Designing a nanobody against an Aeromicrobium N-acetyltransferase domain-containing protein

Target sequence: MAEIVTDRPADRRFELHVDGVLAGYVDYRVSGSEYALPHTRVLDQFGGRGLGTVLVVGALEQIAEQGGQVLPYCSFVPWVMRDRPDLAALVPEARRAEFGL

Starting nanobody, numbered sequentially along the chain: QVQLVESGGGLVQAGGSLRLSCAASGSLSSLDSVGWYRQAPGKQRDFLAVIFDFGDTIYADSVKGRFTISRDNAKNTAYLQMNSLKVEDTAVYYCAAKDEANYPYEYWGQGTQVTVSS

The two are predicted to dock like this:
């Protein structure tokens, strides 16, 4: 089975499931098309496996498909964006320096 | 507020090893990430390694394979194990942490000197 990232608007988070088991999530607050991402969590049994990157990339790609922007207050998301300039571009240009981008 | 204090620096011969410690005054487990940086005289501060609360790590290419970051929440301490040290690793080493509950606050230690002799 696969690693699947799904938007859960009722819970205001993107979820990663690995073979149907919840592995982690990225919380969000959205206003218009701007997603504030304050927290990323990978559940203990899934930690240390690079799944945080899978989760974050999946979430950011879905936001990008919607034409959304991102404010990555979470400490992890800017690290993922550093290797993905196309995803870093989701951060408003005026705010990129604030996040080290 | 969290205070971070580095220790374990000193003089070491090239090829040797050193373990740096970063002791936190608050609960280390409440911090979203803990990282290590260094600064040589006249140079910008360089990122070395970061460990997240879920255990994933990221390393700078220049130290990958030689340095290992870890954390021990029971001891409120993060570590940087440095192996195969080179003269160019000579610098002041800093630990830093982010607390998302107090965004955008970053906490920094005062630094510990590492000197690698040939």
């Amino acid at each position: 089975m696969a690693e699947i990232v799904t938007d859960r608007p009722a819970d205001r988070r993107f979820e990663l499931h690995v073979d149907g088991v919840l592995a982690g999530y990225v919380d969000y607050r959205v206003s218009g098309s701007e997603y504030a991402l304050p927290h990323t969590r990978v559940l203990d049994q899934f930690g240390g496996r690079g799944l945080g990157t899978v989760l974050v990339v999946g979430a950011l790609e879905q936001i990008a498909e919607q034409g959304g922007q991102v404010l990555p207050y979470c400490s992890f998301v800017p690290w993922v964006m550093r290797d993905r300039p196309d995803l870093a571009a989701l951060v408003p240009e005026a705010r990129r320096a604030e996040f080290g981008l | 507020q969290v205070q971070l204090v580095e220790s374990g620096g000193g003089l070491v011969q090239a090829g040797g090893s050193l373990r740096l410690s970063c002791a936190a005054s608050g609960s280390l487990s409440s911090l979203d990430s803990v990282g290590w940086y260094r600064q040589a005289p006249g140079k910008q501060r360089d990122f070395l390694a970061v460990i997240f609360d879920f255990g994933d790590t990221i390393y700078a290419d220049s130290v990958k394979g030689r340095f290992t970051i870890s954390r021990d929440n029971a001891k409120n301490t993060a570590y940087l194990q440095m192996n195969s040290l080179k003269v160019e690793d000579t610098a002041v080493y800093y630990c830093a942490a982010k607390d998302e509950a107090n965004y955008p606050y970053e906490y920094w230690g005062q630094g510990t000197q590492v000197t690698v002799s040939s």

All structures and changes in binding described here were computed, and none was measured experimentally.

Trial 1. D56I+I58D, both in CDR2, was predicted to weaken binding relative to the starting design. D56 had hydrogen-bonded to the backbone of target G48 and R49, and I58 had rested against target W79. The variant could not be placed reliably. Isoleucine cannot accept side-chain hydrogen bonds and aspartate is a poor partner for an indole ring, so either replacement could have been responsible.

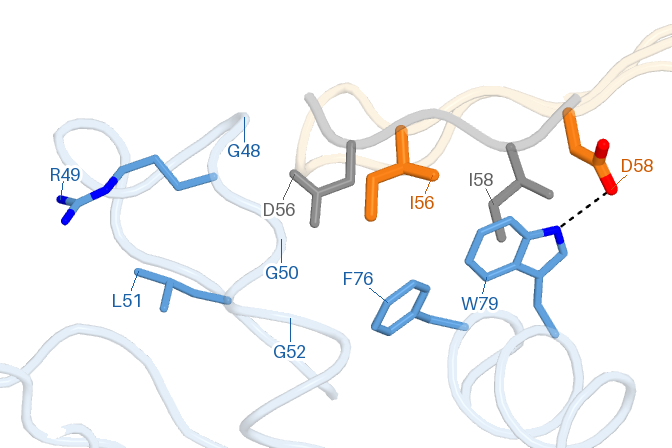
D56I+I58D near target G48, R49 and W79, with old side chains in gray, new ones in orange and target residues in blue. These views use one predicted model apiece and draw its polar contacts as dashes; the text follows the consensus of the predictions, so the two can differ.

Trial 2. With V50M+F54Y in CDR2, the modelled interface deteriorated. V50 had touched target W79, while F54 had lain against target V42 and F76 and made a backbone-to-backbone hydrogen bond with target G48. No dependable binding mode emerged. The longer methionine or the added hydroxyl may have fitted these nonpolar contacts poorly.

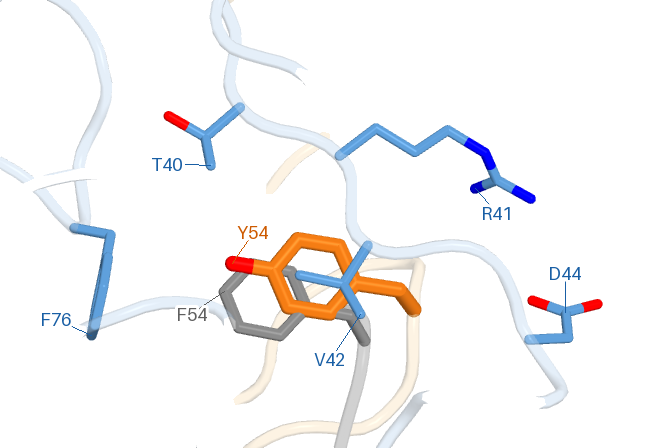
F54Y beside target T40, V42 and F76.

Trial 3. S33L+F54L was expected to reduce affinity. S33, in CDR1, had only grazed target S75. Leucine added bulk there and removed the aromatic ring at 54, which might have loosened the contact with target V42 and F76, but the variant's position was too uncertain to tell.

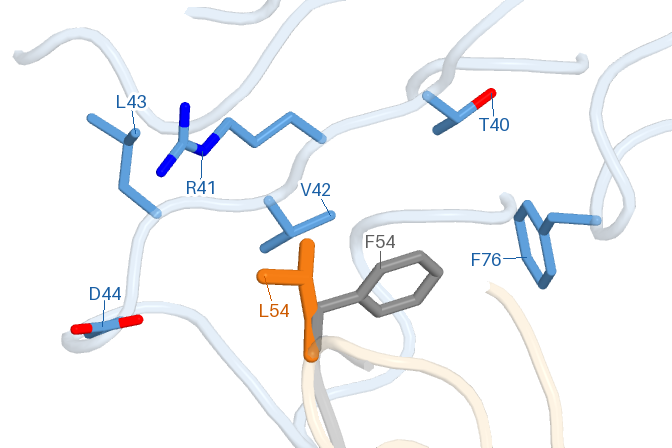
F54L, laid onto the earlier design's pose, near target T40, V42 and F76.

Trial 4. S33R+F54I was also expected to hurt, and again gave no trustworthy complex. It put a long cation near target S75 and a branched aliphatic group in place of the ring beside target F76. As in trial 3, the cost of enlarging residue 33 could not be separated from that of losing F54.

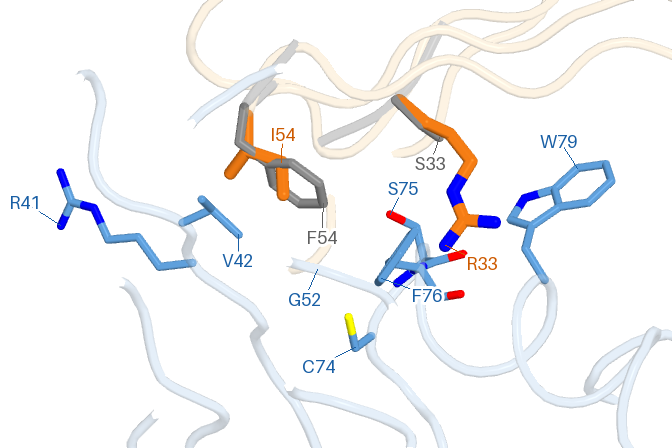
S33R+F54I, laid onto the earlier design's pose, near target V42, S75 and F76.

Trial 5. The pair V50H+Y103V was predicted to weaken binding. Y103, in CDR3, had leaned on target Y73 and F99, and V50 on target W79. With no settled pose to inspect, plausible causes were a valine too short to reach the aromatic pair and a histidine too polar for its surroundings.

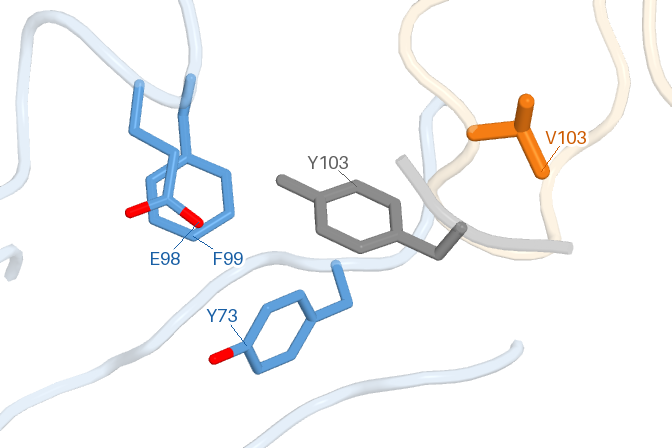
Y103V facing target Y73, E98 and F99.

Trial 6. G55Y, a single replacement in CDR2, was expected to enhance affinity greatly, and the variant became the running best. Glycine and tyrosine alike only brushed G48 in a target loop, so the contacts did not explain the gain. Replacing a flexible glycine may have steadied CDR2.

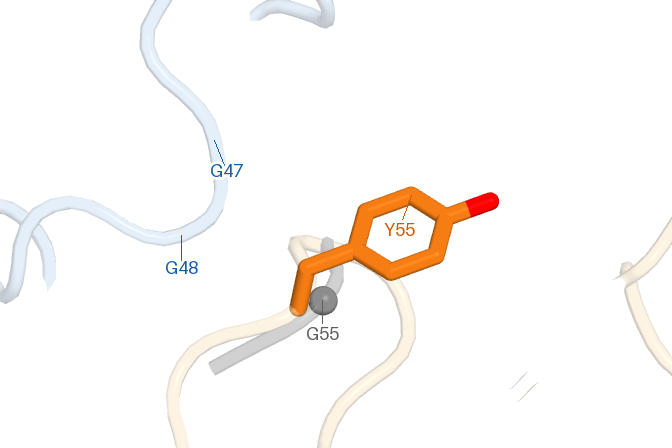
G55Y next to target G47 and G48.

Trial 7. D56E+I58V left predicted binding essentially unchanged and was not kept. In the running best, D56 lay against target G50 and hydrogen-bonded to the backbone of target G48, R49, G50 and G52. The longer E56 bonded instead to the backbone of target L51, G52 and T53, at the start of a helix, and to the T53 side chain, while touching G50, G52 and F76. V58 still met target W79, and binder F52 gained contact with target S75. A gain from glutamate might have been offset by the smaller valine, or both could have been neutral.

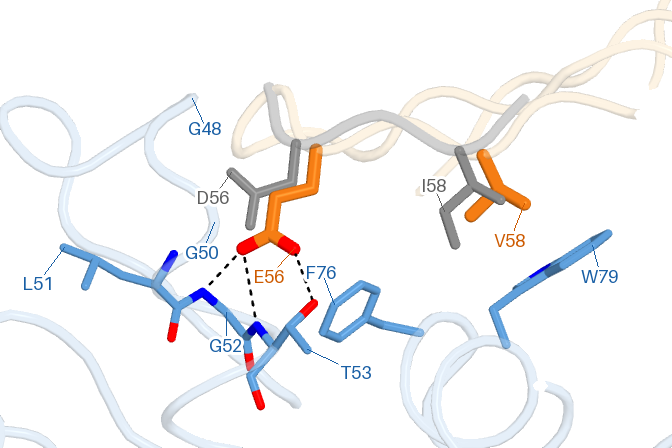
D56E+I58V among target G50, L51, G52, T53, F76 and W79.

Trial 8. The modelled interface improved with D32Y+I58Y, which joined Y55 in the running best. In CDR1, D32 had scarcely reached target S75, whereas Y32 lay against target H39 and C74 and hydrogen-bonded to the T40 backbone. Y58 kept the contact with target W79, extended it to F76 and hydrogen-bonded to T53. Binder F52 also reached target S75, although D56 lost its bonds to target G48 and R49. Each tyrosine supplied both a broad ring and a polar contact, but their shares of the gain were unresolved.

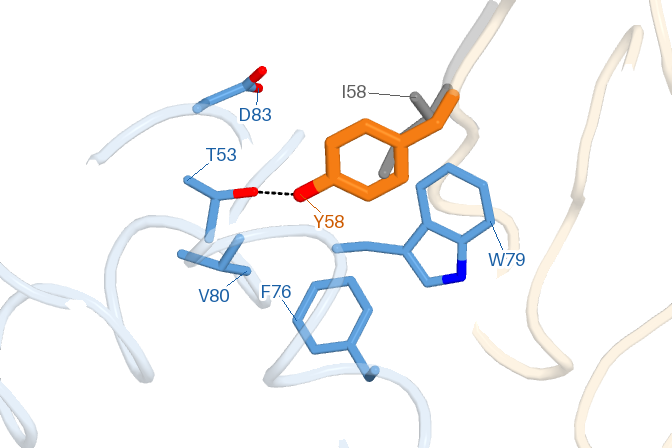
I58Y beside target T53, F76 and W79.

Trial 9. D56W alone was predicted to weaken binding sharply. Aspartate had sat against target G50, hydrogen-bonded to the backbone of G50 and G52. The tryptophan variant had no reliable placement, probably because a bulky indole could neither fit this glycine-rich turn nor reproduce the carboxylate's bonds.

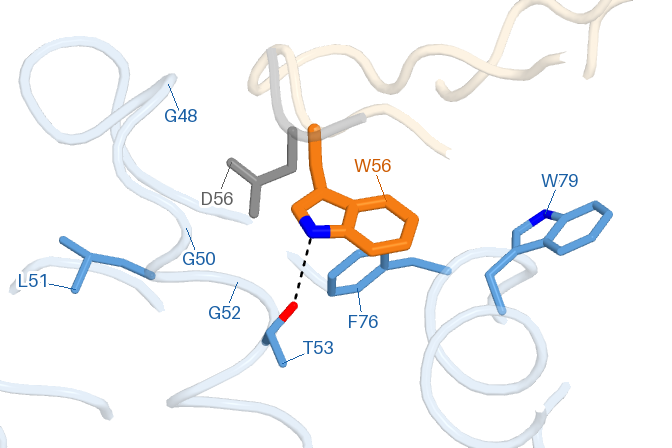
D56W near target G50, L51, G52 and T53.

Trial 10. Y32S+Y58L was expected to hurt considerably. S32 hydrogen-bonded to target S75 but gave up H39, T40 and C74, and L58 retained only target W79. Binder F52 lost target S75. New hydrogen bonds from D56 to target G48 and R49, and from E100 in CDR3 to target S75, apparently could not make up for the missing rings.

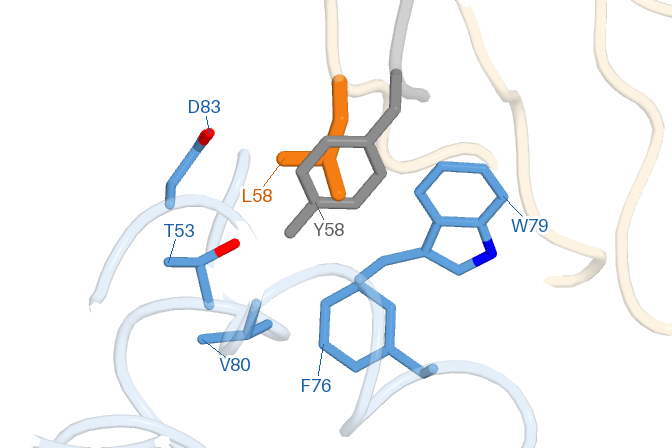
Y58L facing target T53, F76 and W79.

Trial 11. Under F54L+Y103W the modelled interface deteriorated severely, and the binder's position became uncertain. F54 had been seated against target V42 and F76, while Y103 now only skimmed target Y73, E98 and F99. Losing the closer contact at 54 seemed the likelier cause, though the larger ring at 103 could have contributed.

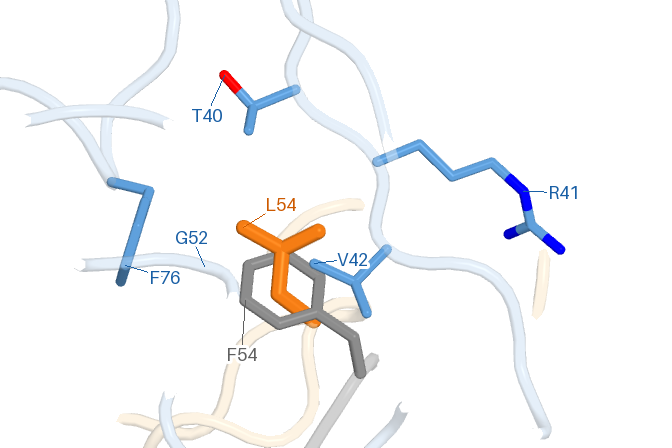
F54L among target T40, V42, G52 and F76.

Trial 12. Y32D+Y103F was expected to reduce affinity. The restored aspartate made only glancing contact with target H39 and S75, losing C74 and the T40 hydrogen bond. F103 settled more closely against target Y73 and F99, binder F54 reached target T40, and D56 and E100 gained hydrogen bonds to target G48 and S75, respectively. A decline despite these additions suggested that Y32 mattered.

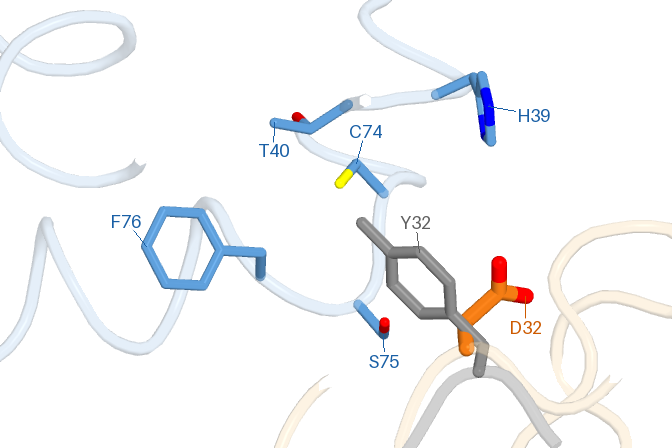
Y32D near target H39, T40, C74 and S75.

Trial 13. Predicted binding weakened markedly with Y32W+Y55I, and the binder shifted on the target. W32 touched target C74 and S75 but no longer H39 or T40, while residue 55 moved from the fringe of target G47 and G48 onto T40 and F76. F54 now lay against target R41, and its backbone hydrogen bond switched from target G48 to V42. Either replacement may have pushed CDR2 out of its favored register.

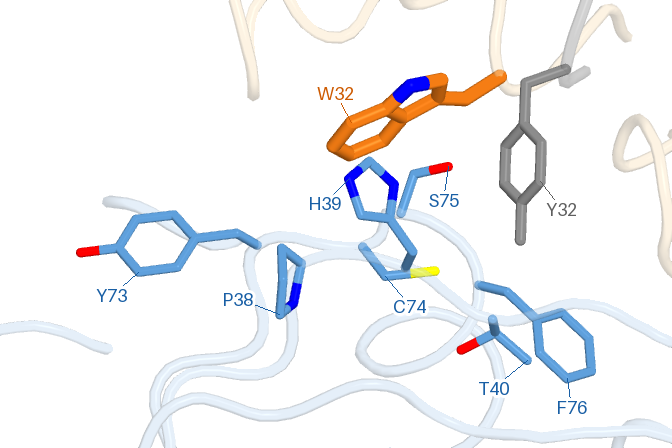
Y32W beside target H39, T40, C74 and S75.

Trial 14. Y58G by itself was expected to reduce affinity substantially. Glycine hardly reached target W79 and lost both F76 and the hydrogen bond to T53. Binder F52 also lost target S75, although D56 regained its bond to target G48. This isolated the value of Y58, whose ring probably covered the target's exposed aromatic pair.

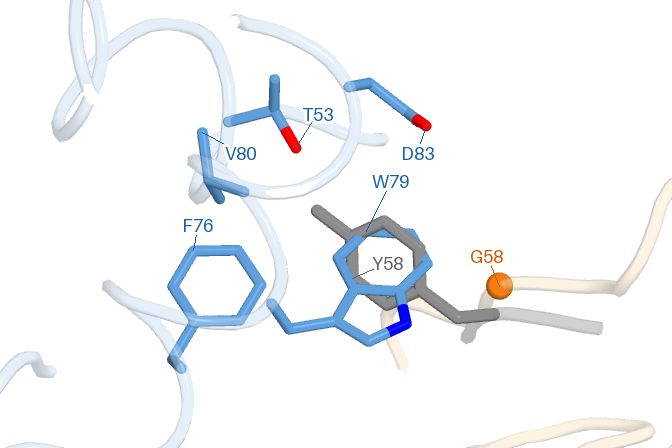
Y58G opposite target T53, F76 and W79.

Trial 15. D56L was expected to hurt badly. Leucine fitted against target G50, G52 and F76, but the hydrogen bonds from position 56 to the target backbone vanished, as did the bond from Y58 to target T53. Together with trial 9, this suggested that the site needed a hydrogen-bond acceptor and that nonpolar contact was no substitute.

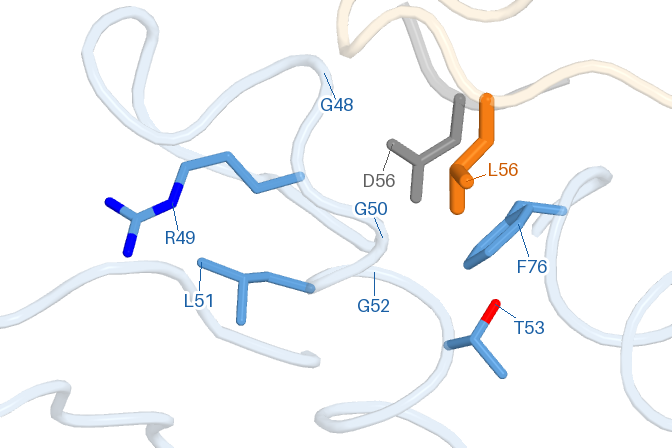
D56L against target G50, G52 and F76.

Trial 16. F52R+E100Y was predicted to weaken binding greatly. F52, in CDR2, had spanned target S75, F76 and W79, and E100 had hydrogen-bonded to target H39. No credible complex was obtained. A charge in the aromatic cluster and the loss of the carboxylate beside the histidine were both possible causes.

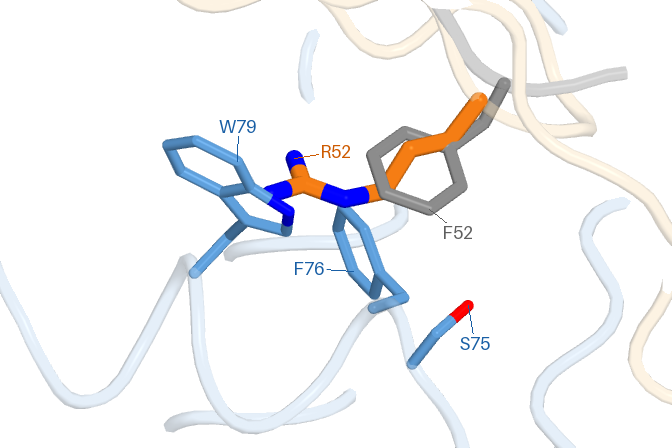
F52R, laid onto the earlier design's pose, near target S75, F76 and W79.

Trial 17. With Y58V, the modelled interface deteriorated. Valine held on to target W79 but not F76 or T53. Binder F52 lost target S75, while D56 recovered its bonds to target G48 and R49. The penalty was smaller than for glycine, consistent with a small nonpolar side chain doing part of the tyrosine's job.

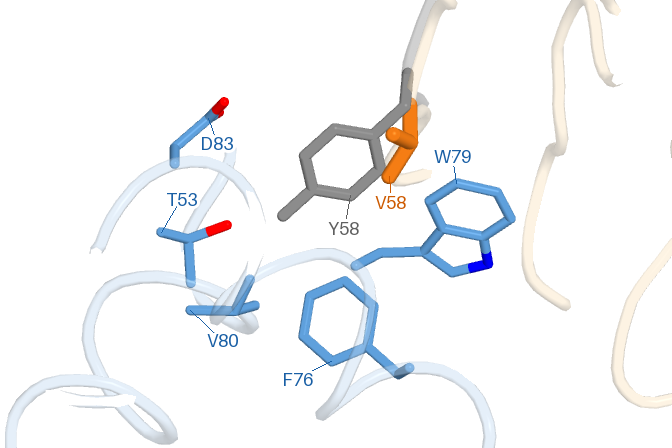
Y58V near target T53, F76 and W79.

Trial 18. Y32M+Y103W was expected to reduce affinity. M32 made only faint contact with target T40, C74, S75 and F76, without the tyrosine's hydrogen bond. W103 lay against target Y73, E98 and F99, and binder F54 gained target T40 while F52 lost S75. As in trial 12, closer contact at 103 did not appear to compensate for removing Y32.

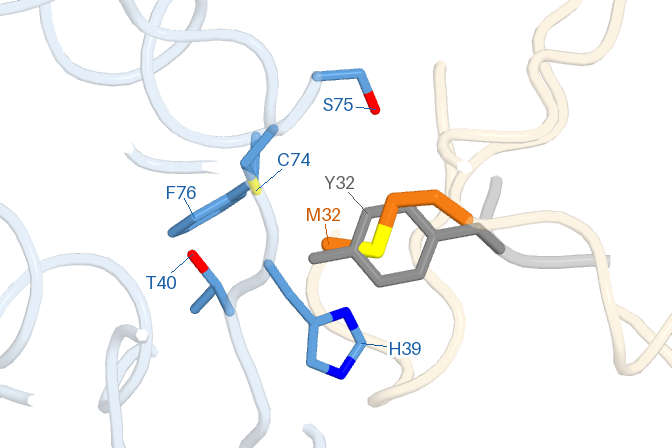
Y32M among target H39, T40, C74 and S75.

Trial 19. L31I+D56E was predicted to strengthen binding and became the running best. Residue 31, in CDR1, had no consistent target contact before or after. Where D56 had bonded to target G50 and G52, E56 bonded to the backbone of L51, G52 and T53 and to the T53 side chain, and touched G50, G52 and F76. Binder F54 gained target G52 and Y55 settled against G47, although Y58 lost its bond to T53. The free amide groups at the start of a helix suit a carboxylate, making E56 the likelier contributor. However, it was never tested alone and had brought no net gain alongside V58 in trial 7.

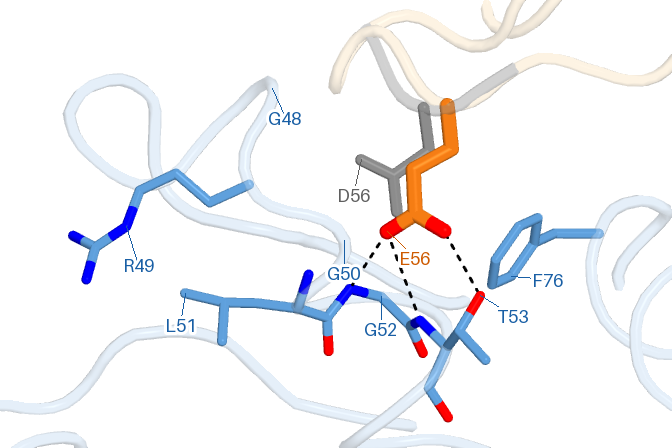
D56E beside target G50, L51, G52, T53 and F76.

The best design overall was that of trial 19, carrying L31I+D32Y+G55Y+D56E+I58Y. Its modelled interface was confidently placed, and it was predicted to bind far more strongly than the starting nanobody.

Final sequence: QVQLVESGGGLVQAGGSLRLSCAASGSLSSIYSVGWYRQAPGKQRDFLAVIFDFYETYYADSVKGRFTISRDNAKNTAYLQMNSLKVEDTAVYYCAAKDEANYPYEYWGQGTQVTVSS

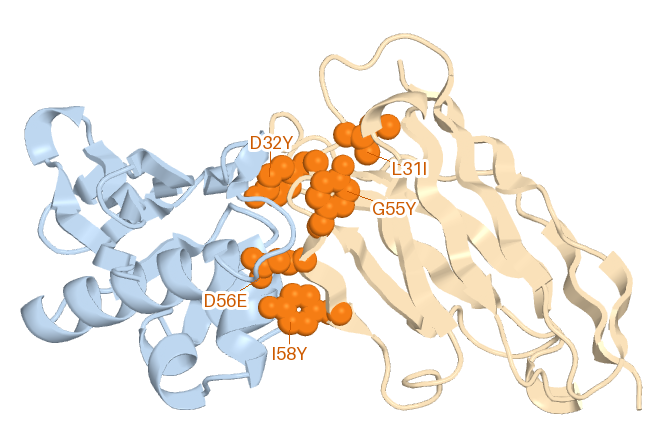
The whole final complex, with the target in pale blue, the binder in pale orange and side chains that differ from the start as orange spheres.

Against this target, the predictions favored a largely aromatic surface over F76 and W79, supplied by binder F52, F54 and Y58, with framework F47 and CDR2 V50 also meeting W79. They favored an acidic residue at 56, with glutamate reaching the start of the target helix at L51 to T53. Tyrosine was preferred at 55, beside target G47 and G48, and at 32, where it spanned target H39, T40 and C74. In CDR3, E100 provided polar contact with target S75, and Y103 covered Y73 and F99.

The clearest things to avoid, according to the predictions, were hydrophobic residues at 56, small residues at 58 and glycine at 55. Every variant that replaced V50, F52, F54, E100, Y103 or the introduced Y32 also fared worse, but those replacements always came in pairs, so the case for keeping each of these residues was less certain.